# Mutating a minibinder against a Streptomyces DUF2511 domain-containing protein

The target is a DUF2511 domain-containing protein from Streptomyces, possibly just one domain of it: MRTTTPGAAVAAALLLALTTTACTEEEPENEPLPVSSRDFPDGQWPFTVDAGNLTCEEVSVGTALLLEVGGTTYVLNGPATILAEEMGWERMHLIWADDPADSRNKIPTTAVENYAKEHC

The starting design is a 72-residue minibinder: MSEKYRKGVKELFDFVDELIEEVGDGDEQAIQYLYSLARSFVESAGDNLPSPEYLKLIFKALKEEFKAFLEN

Folding the sequences together gives this model.
């Protein structure tokens, strides 16, 4: 905890001093990672939306992977599904694009998952 | 990798295969979804995967998500 207080008795642990900067926000350890279709080779971005904020969260059953688009958060993997109803997260299939090379399948999410592993 | 971990992985994918056979093996996209979820549970769970309580949560989630996908 940053603790600079001008004149405070407690040494500023509880004062929202001017050192309350965005760059030292205590905690969300997992700052949102902006991602877009342009970050991936053609055909490897799996979503019908062009961009979003990727986050990773530790949950009881592993690491939840999430994509925030506008005011909506979509679950991207199994661990995230465990909490989706409680947290109000939407299902991935709402934004999961068909593979243009074979519409019997969706575009695999593996490129985004691998990207998340490198930045989470 | 422990013997319990390997057993947990086998139990998970055996459940996946049985679920596909019982509920809906004609929807390739739903099956793709189910395997993507199962894989992510394996990758995320580490040594927790052999826990019966953990597998119970995972199996419930897989069944619910597969059925939800099939219904939409």
């Amino acid at each position: 905890m940053r603790t600079t207080t001008p004149g405070a008795a407690v040494a500023a642990a509880l004062l929202l001093a001017l050192t309350t900067t965005a760059c030292t926000e205590e905690e969300p350890e997992n700052e949102p990672l902006p991602v877009s279709s342009r970050d991936f080779p053609d055909g490897q971005w799996p979503f019908t939306v062009d961009a979003g904020n990727l986050t990773c969260e530790e949950v009881s059953v592993g690491t939840a992977l999430l994509l925030e688009v506008g005011g909506t958060t979509y679950v991207l993997n199994g661990p995230a599904t465990i909490l989706a109803e409680e947290m109000g997260w939407e299902r991935m299939h709402l934004i999961w694009a068909d593979d243009p090379a074979d519409s019997r399948n969706k575009i695999p999410t593996t490129a985004v998952e691998n990207y998340a592993k490198e930045h989470c | 990798m422990s013997e319990k971990y390997r057993k947990g992985v086998k139990e998970l994918f055996d459940f996946v295969d049985e679920l596909i056979e019982e509920v809906g093996d004609g929807d390739e996209q739903a099956i793709q979804y189910l395997y993507s979820l199962a894989r992510s549970f394996v990758e995320s769970a580490g040594d927790n995967l052999p826990s019966p309580e953990y597998l119970k949560l995972i199996f419930k989630a897989l069944k619910e998500e597969f059925k939800a996908f099939l219904e939409n």

The binder's helix 2 makes most of the interface. Its early turns meet target W96 and the loop from D98 to K106. Its later turns meet target N77, a largely nonpolar patch (V61, G78, P79, I82) and the charged pair E113 and K117. Binder helix 3 runs past target V61, T81, R91 and H93, while helix 1 stays clear.

All structures and binding effects here are computed, with none measured. Each step is compared with the parent, meaning the best design so far.

## Step 1: F41S and E65D

The predicted affinity of this variant comes out far behind the parent's. Binder F41 covers target V61, G78, P79 and I82, whereas serine only grazes G78 and P79. Binder D65 keeps the contact with target T81 and the salt bridge to R91. That makes the uncovered nonpolar patch the more visible explanation, although neither mutation is tested alone. Both are dropped.

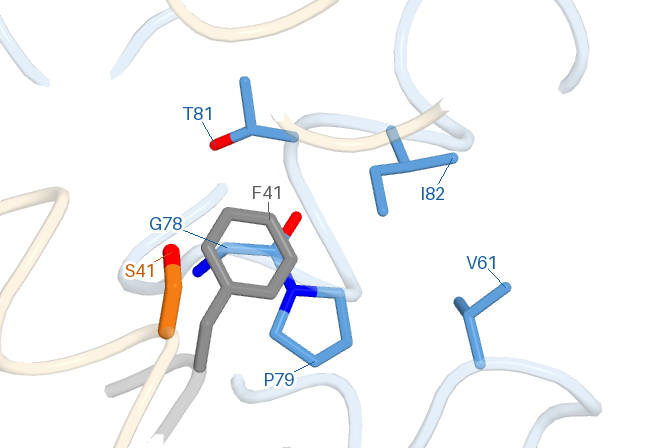
F41S beside target V61, G78, P79, T81 and I82, with the old side chain gray, the new one orange and target residues blue. The close-ups each come from a single predicted structure, whose polar contacts are dashed; some don't hold up in repeat predictions, and the text doesn't count them.

## Step 2: K4E, Y5Q and F13E

The computed verdict is a roughly equivalent binder. All three positions lie in helix 1 and make no lasting target contact before or after, which may be why changing their charge and size matters so little. A few contacts shift elsewhere, and the starting design remains the parent.

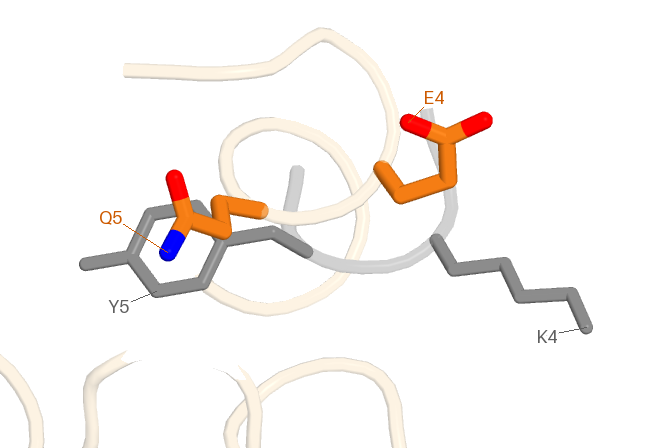
K4E and Y5Q, with no target residue near enough to draw.

## Step 3: Q29W, Y54H and E65D

For this variant, binding is predicted to deteriorate sharply. In the parent, Q29 hydrogen-bonds to target D98 and the S103 backbone, Y54 to the target V61 backbone, and E65 pairs with target R91. A bulky tryptophan could plausibly upset the polar contacts at 29, but the variant cannot be placed reliably on the target, so the cause stays open. Nothing is kept.

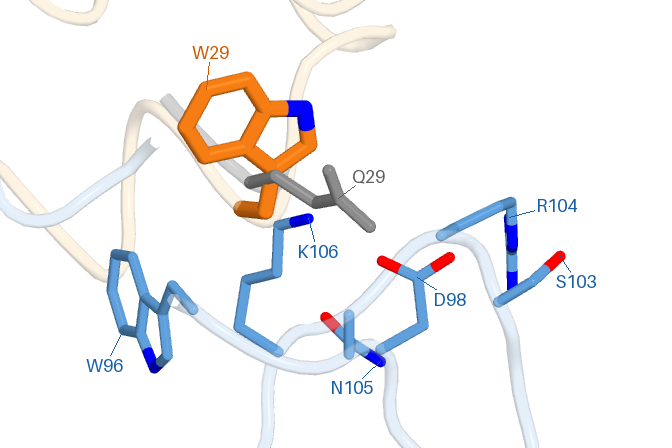
Q29W near target W96, D98 and S103 through K106.

## Step 4: K4E, Y5Q and N72Q

Checked in silico, this looks like an upgrade. The helix 1 residues remain away from the target. At the binder's C-terminus, N72 only brushes target H93, while glutamine, one methylene longer, rests against it. K4E and Y5Q brought no gain alongside F13E in step 2, so the added reach is the likeliest cause. All three mutations enter the parent.

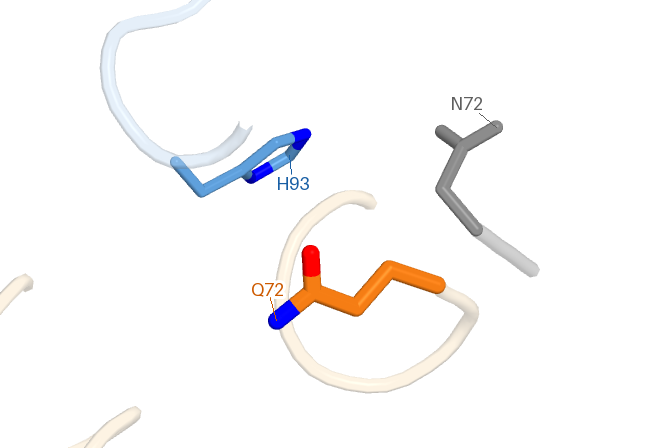
N72Q next to target H93.

## Step 5: F41L, Y54N and E65M

This variant is expected to bind far less strongly than the parent. Binder L41 still reaches the nonpolar patch, though without an aromatic face. N54 touches target V61 but loses the backbone hydrogen bond, and M65 lies against target T81 and R91 with no charge for a salt bridge. Staying in contact seems insufficient when the chemistry changes, but the losses cannot be separated. The parent stands.

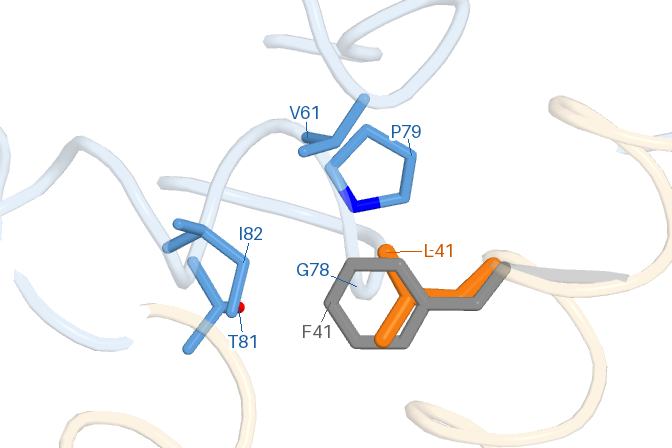
F41L against target V61, G78, P79, T81 and I82.

## Step 6: S36Y, Y54L and E65S

Set against the parent, predicted affinity comes out about even. Binder S36, in mid-helix 2, hardly reaches the target. Tyrosine there hydrogen-bonds to the target L76 backbone and contacts N77, M92, T109 and E113. Meanwhile, binder L54 gives up the hydrogen bond to target V61, and S65 swaps the salt bridge with target R91 for a hydrogen bond. Gains and losses may cancel, and the set is not adopted.

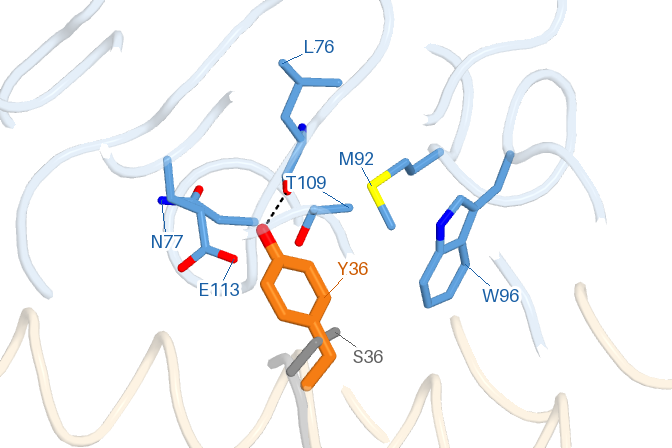
S36Y among target L76, N77, M92, W96, T109 and E113.

## Step 7: F69Q and Q72N

The modelled verdict is a badly impaired binder. F69, at the end of helix 3, lies against the rings of target H93 and W96. Glutamine keeps H93 and adds a hydrogen bond to it, but loses W96. Reverting binder position 72 also removes that residue's hold on H93. Together these probably loosen the binder's C-terminal end, and both are discarded.

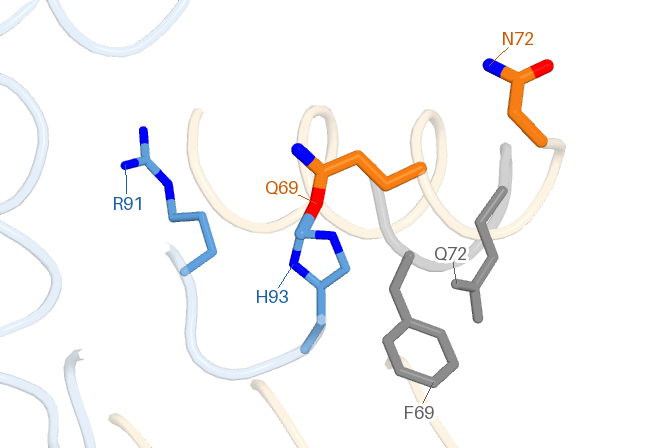
F69Q and Q72N near target R91 and H93, with the old binder laid onto the new pose.

## Step 8: L37V, E64D and F69L

Predicted binding falls steeply here. Binder L37 in helix 2 sits on target N77 and G78, while the shorter valine only skims G78. L69 retains target H93 but loses W96, and binder position 64 scarcely meets target R91 with either acid. The substitutions look conservative, yet two of them thin the packing, which probably accounts for the drop. None carries forward.

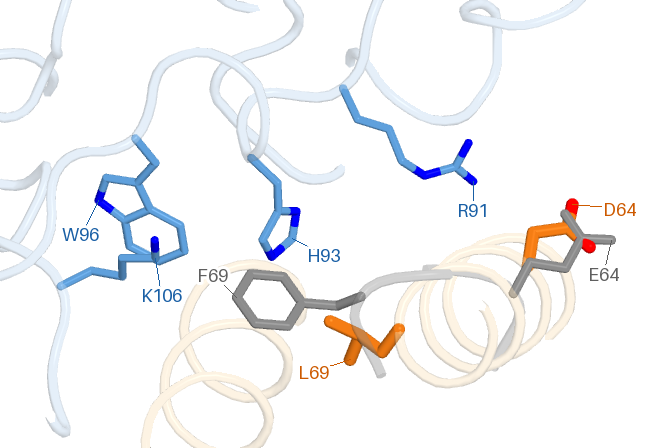
F69L and E64D with target R91, H93, W96 and K106.

## Step 9: E28P, L62V and F69V

In silico, this looks like a major downgrade. Proline at 28, early in helix 2, still touches target R104 but cannot form the salt bridge. Binder V69 loses target W96, and so does the unchanged Q32. Binder position 62 has no steady target contact, so any effect there would be indirect. Poorer coverage of W96 is a reasonable suspect, and the parent is retained.

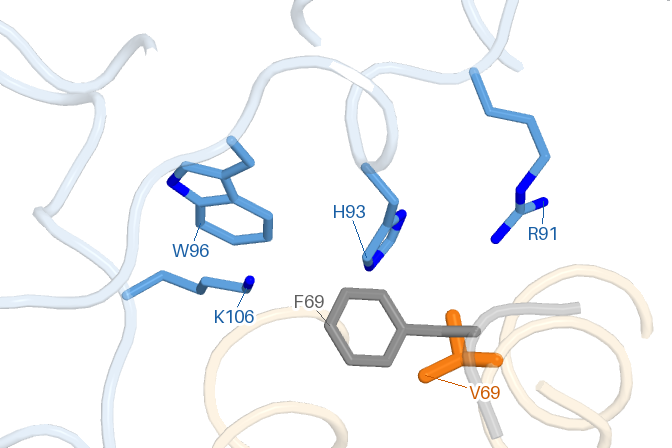
F69V with target R91, H93, W96 and K106.

## Step 10: S36F, S40M and E65D

This variant is computed to bind much less strongly than the parent. Binder F36 gains target M92, W96 and T109, but M40 lacks the hydroxyl that hydrogen-bonds to the target G78 backbone. Nearby binder Q29, Q32 and Y33 each lose some packing, suggesting that two larger side chains crowd helix 2. D65 keeps its target partners T81 and R91. All three mutations are dropped.

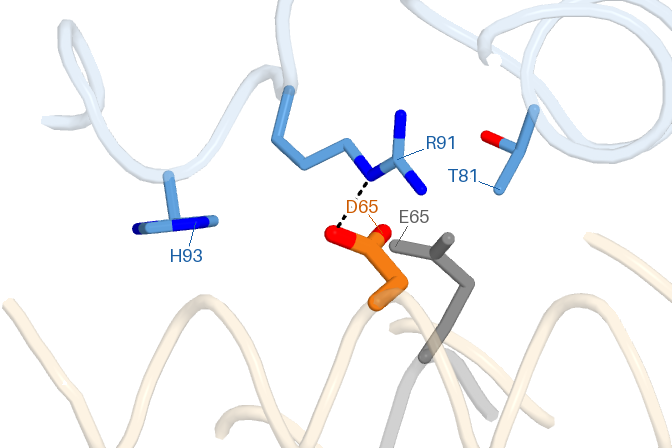
E65D beside target T81, R91 and H93.

## Step 11: E28P, S44D and L55M

Predicted affinity comes out roughly level with the parent's. Binder S44, late in helix 2, rests on target G62. Aspartate instead contacts target P79, hydrogen-bonds to N77, makes a backbone-to-backbone bond with T63 and pairs with K117, though it also approaches the like-charged E113. The lost salt bridge from binder 28 to target R104 may offset this, as may the lost hydrogen bond from Y54. Binder position 55 stays off the interface. The parent is unchanged.

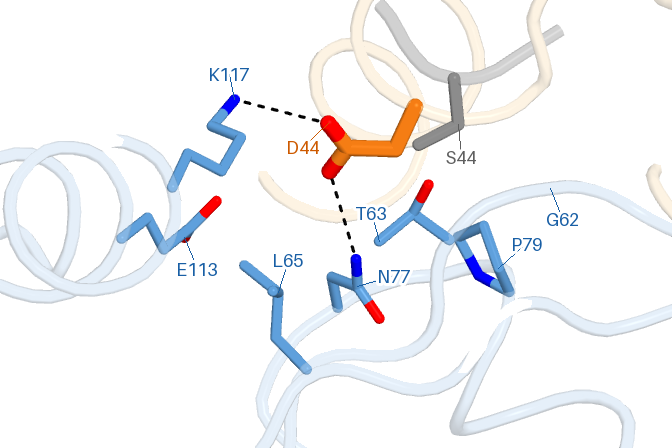
S44D among target G62, T63, N77, P79, E113 and K117.

## Step 12: Q29D, S36I and F69S

The predicted verdict is an essentially equivalent binder. D29 loses the hydrogen bonds to target D98 and S103 but forms a backbone one with R104. Binder S69 hydrogen-bonds to target H93 and leaves W96, while I36 picks up target W96 and T109.

So F69 can be replaced in some settings, despite steps 7 to 9. Perhaps I36 covers W96 in its place, though that is only an inference. These mutations are not kept.

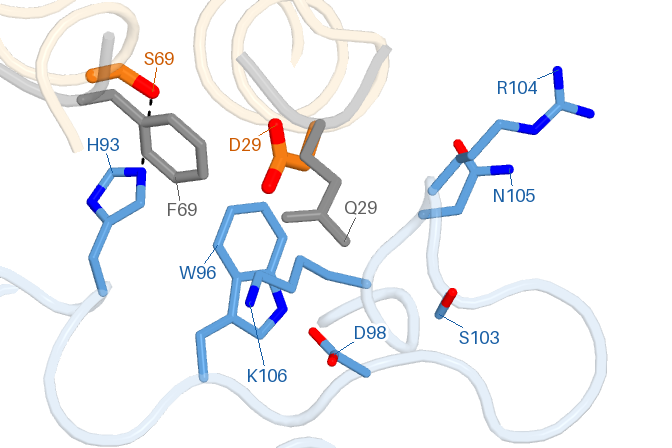
Q29D and F69S with target H93, W96, D98 and S103 through K106.

## Step 13: E28P, S44D and Y54F

Binding is expected to persist about unchanged. Binder D44 makes the same contacts as in step 11, and P28 again forfeits the salt bridge to target R104. F54 lacks the hydroxyl for the target V61 backbone, but keeps its packing there and adds I82. This looks like another balanced trade, and the parent stays.

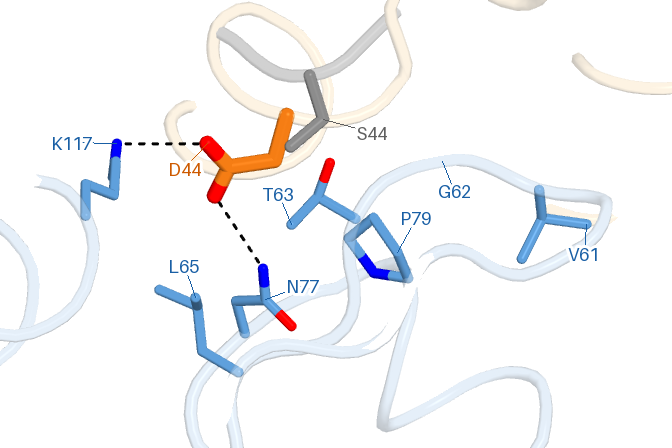
S44D with target V61, G62, T63, N77, P79 and K117.

## Step 14: L37S, S40T and F41H

Checked computationally, this looks like a severe downgrade. In the parent, these helix 2 residues together cover target N77, G78, P79 and I82. Serine and histidine make that face more polar, and threonine adds a branch beside the hydroxyl that bonds to G78. Any of these could hurt, but there is no trustworthy bound structure to confirm it. The set is rejected.

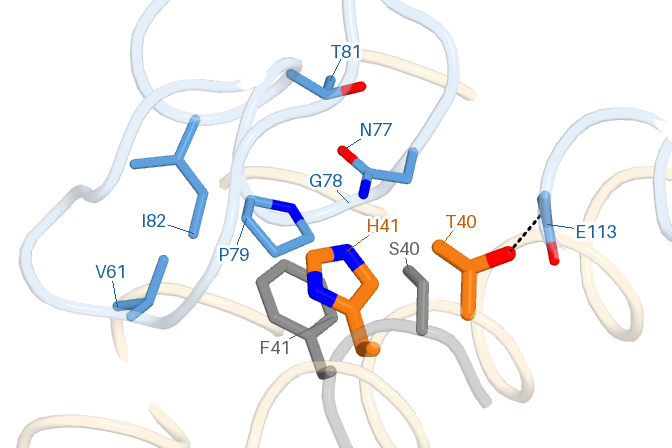
F41H and S40T near target V61, N77, G78, P79 and I82.

## Step 15: E43M and S44A

The variant is modelled as binding far less strongly than the parent. Binder E43 pairs with target K117 while sitting close to E113. Methionine removes that possible repulsion, but also the salt bridge, and finds no lasting contact. Binder A44 shifts from target G62 to P79 and has no polar side chain to offer. The K117 bridge also vanishes in step 6 without a net penalty, so its loss may be only part of the story. Neither mutation is kept.

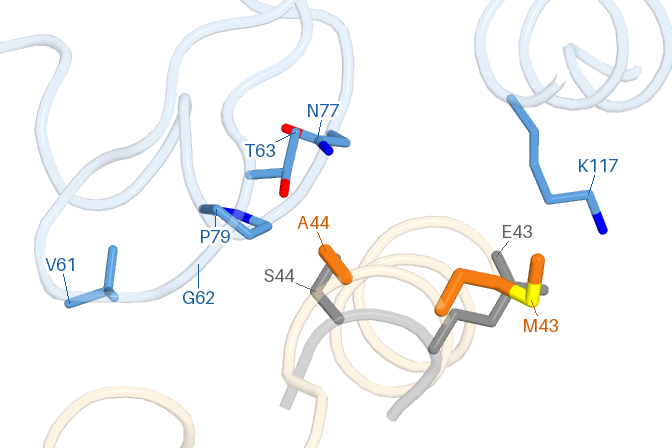
S44A and E43M near target G62, T63, N77, P79 and K117.

## Step 16: G8A, A45S and N48L

Predicted affinity comes out ahead of the parent's. In the loop after helix 2, N48 only grazes target S60, whereas leucine settles against target V61, a natural hydrophobic match. Binder S45 lightly meets target V61 and G62, and the unchanged S44 moves from G62 to target P79 and a backbone hydrogen bond with T63. A8 makes no contact but could steady helix 1, since alanine favors helices more than glycine does. The credit cannot be divided, and all three join the parent.

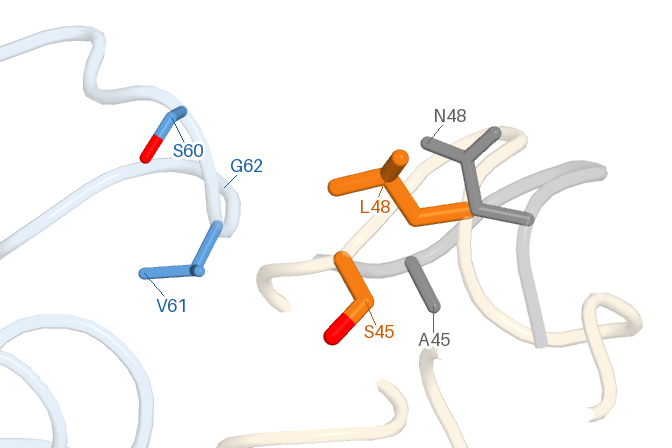
N48L and A45S beside target S60, V61 and G62.

## Step 17: S44D and A61V

The computed verdict is an improved binder. In this parent, S44 already engages target T63, N77 and P79, so aspartate chiefly adds a salt bridge to target K117, at the price of nearing E113. In helix 3, binder A61 hardly reaches target I82. Valine closes the gap, and binder Y54 and L57 now contact I82 too.

S44D gave even results in steps 11 and 13, both with E28P and an earlier parent. The gain here could therefore come from the I82 cluster, the aspartate or both. Both mutations are carried forward.

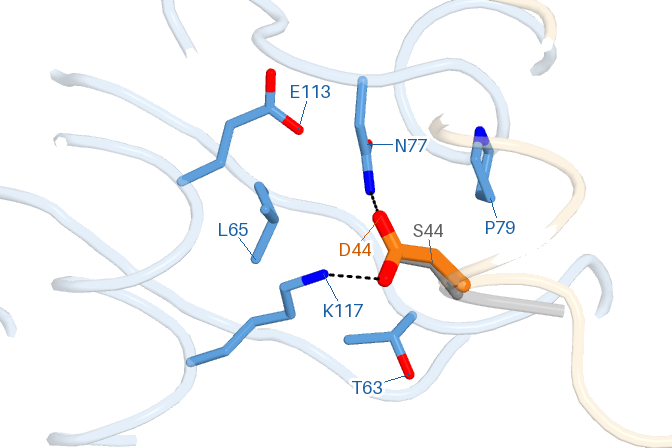
S44D among target T63, L65, N77, P79, E113 and K117.

## Step 18: S36E and E65D

Checked in silico, this looks like a downgrade. Binder E36 reaches target W96 but puts a negative charge near target E113, and binder R39 loses its salt bridge to that residue. The shorter D65 still pairs with target R91 but lets go of T81. Repulsion and reduced reach are both plausible causes, and neither mutation is adopted.

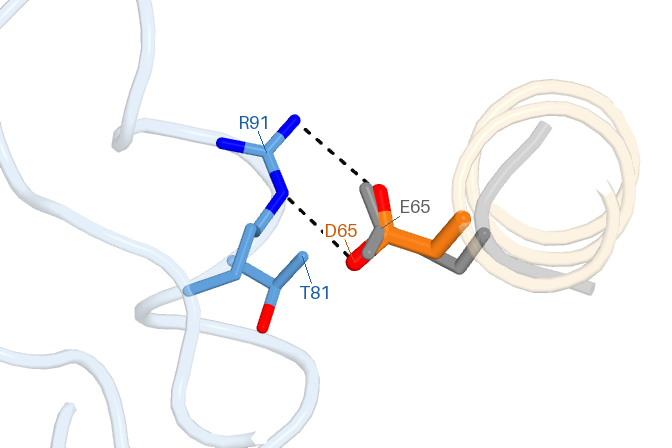
E65D beside target T81 and R91.

## The final design and what this target wants

The best design is the one from step 17, which is predicted to bind far better than the start. It carries K4E, Y5Q, G8A, S44D, A45S, N48L, A61V and N72Q, and its interface is modelled with confidence.

Final sequence: MSEEQRKAVKELFDFVDELIEEVGDGDEQAIQYLYSLARSFVEDSGDLLPSPEYLKLIFKVLKEEFKAFLEQ

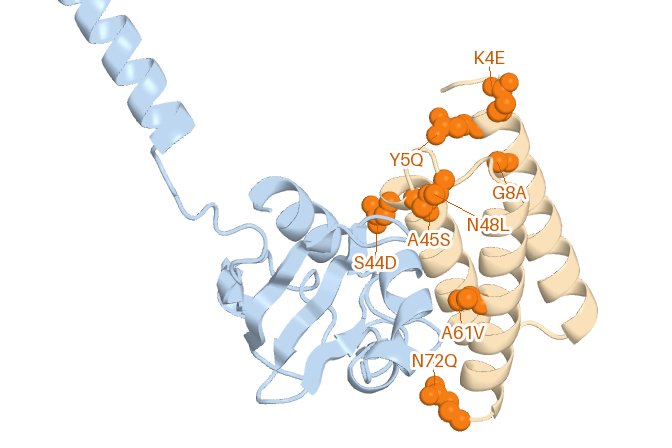
The final complex, with the target pale blue, the binder pale orange and side chains that differ from the start as orange spheres.

The predictions favor hydrophobic cover over target V61, P79 and I82, supplied by binder F41, L48, Y54, L57 and V61. Every variant replacing F41 fares far worse, although each carries other mutations. At target H93 and W96, they favor an aromatic residue at binder 69 and glutamine's reach at 72. The only tolerated loss of F69 comes with a new W96 contact from I36.

Around this packing, the favored designs keep specific polar partners. Binder Q29 and Q32 hold the target's D98 to K106 loop, and a small S40 bonds to the target G78 backbone. Binder acids face target bases: E28 meets R104, E43 and D44 meet K117, and E65 meets R91. Binder R39 complements target E113.

The predictions argue against shrinking binder 37 or 41 or making them polar, enlarging 36 and 40 together, placing an acid at 36, or making both 43 and 44 nonpolar. E65D also deserves caution, since it appears only in losing variants, even where its salt bridge survives. Because the mutations always come in groups, these preferences are firmer for whole patches than for single residues.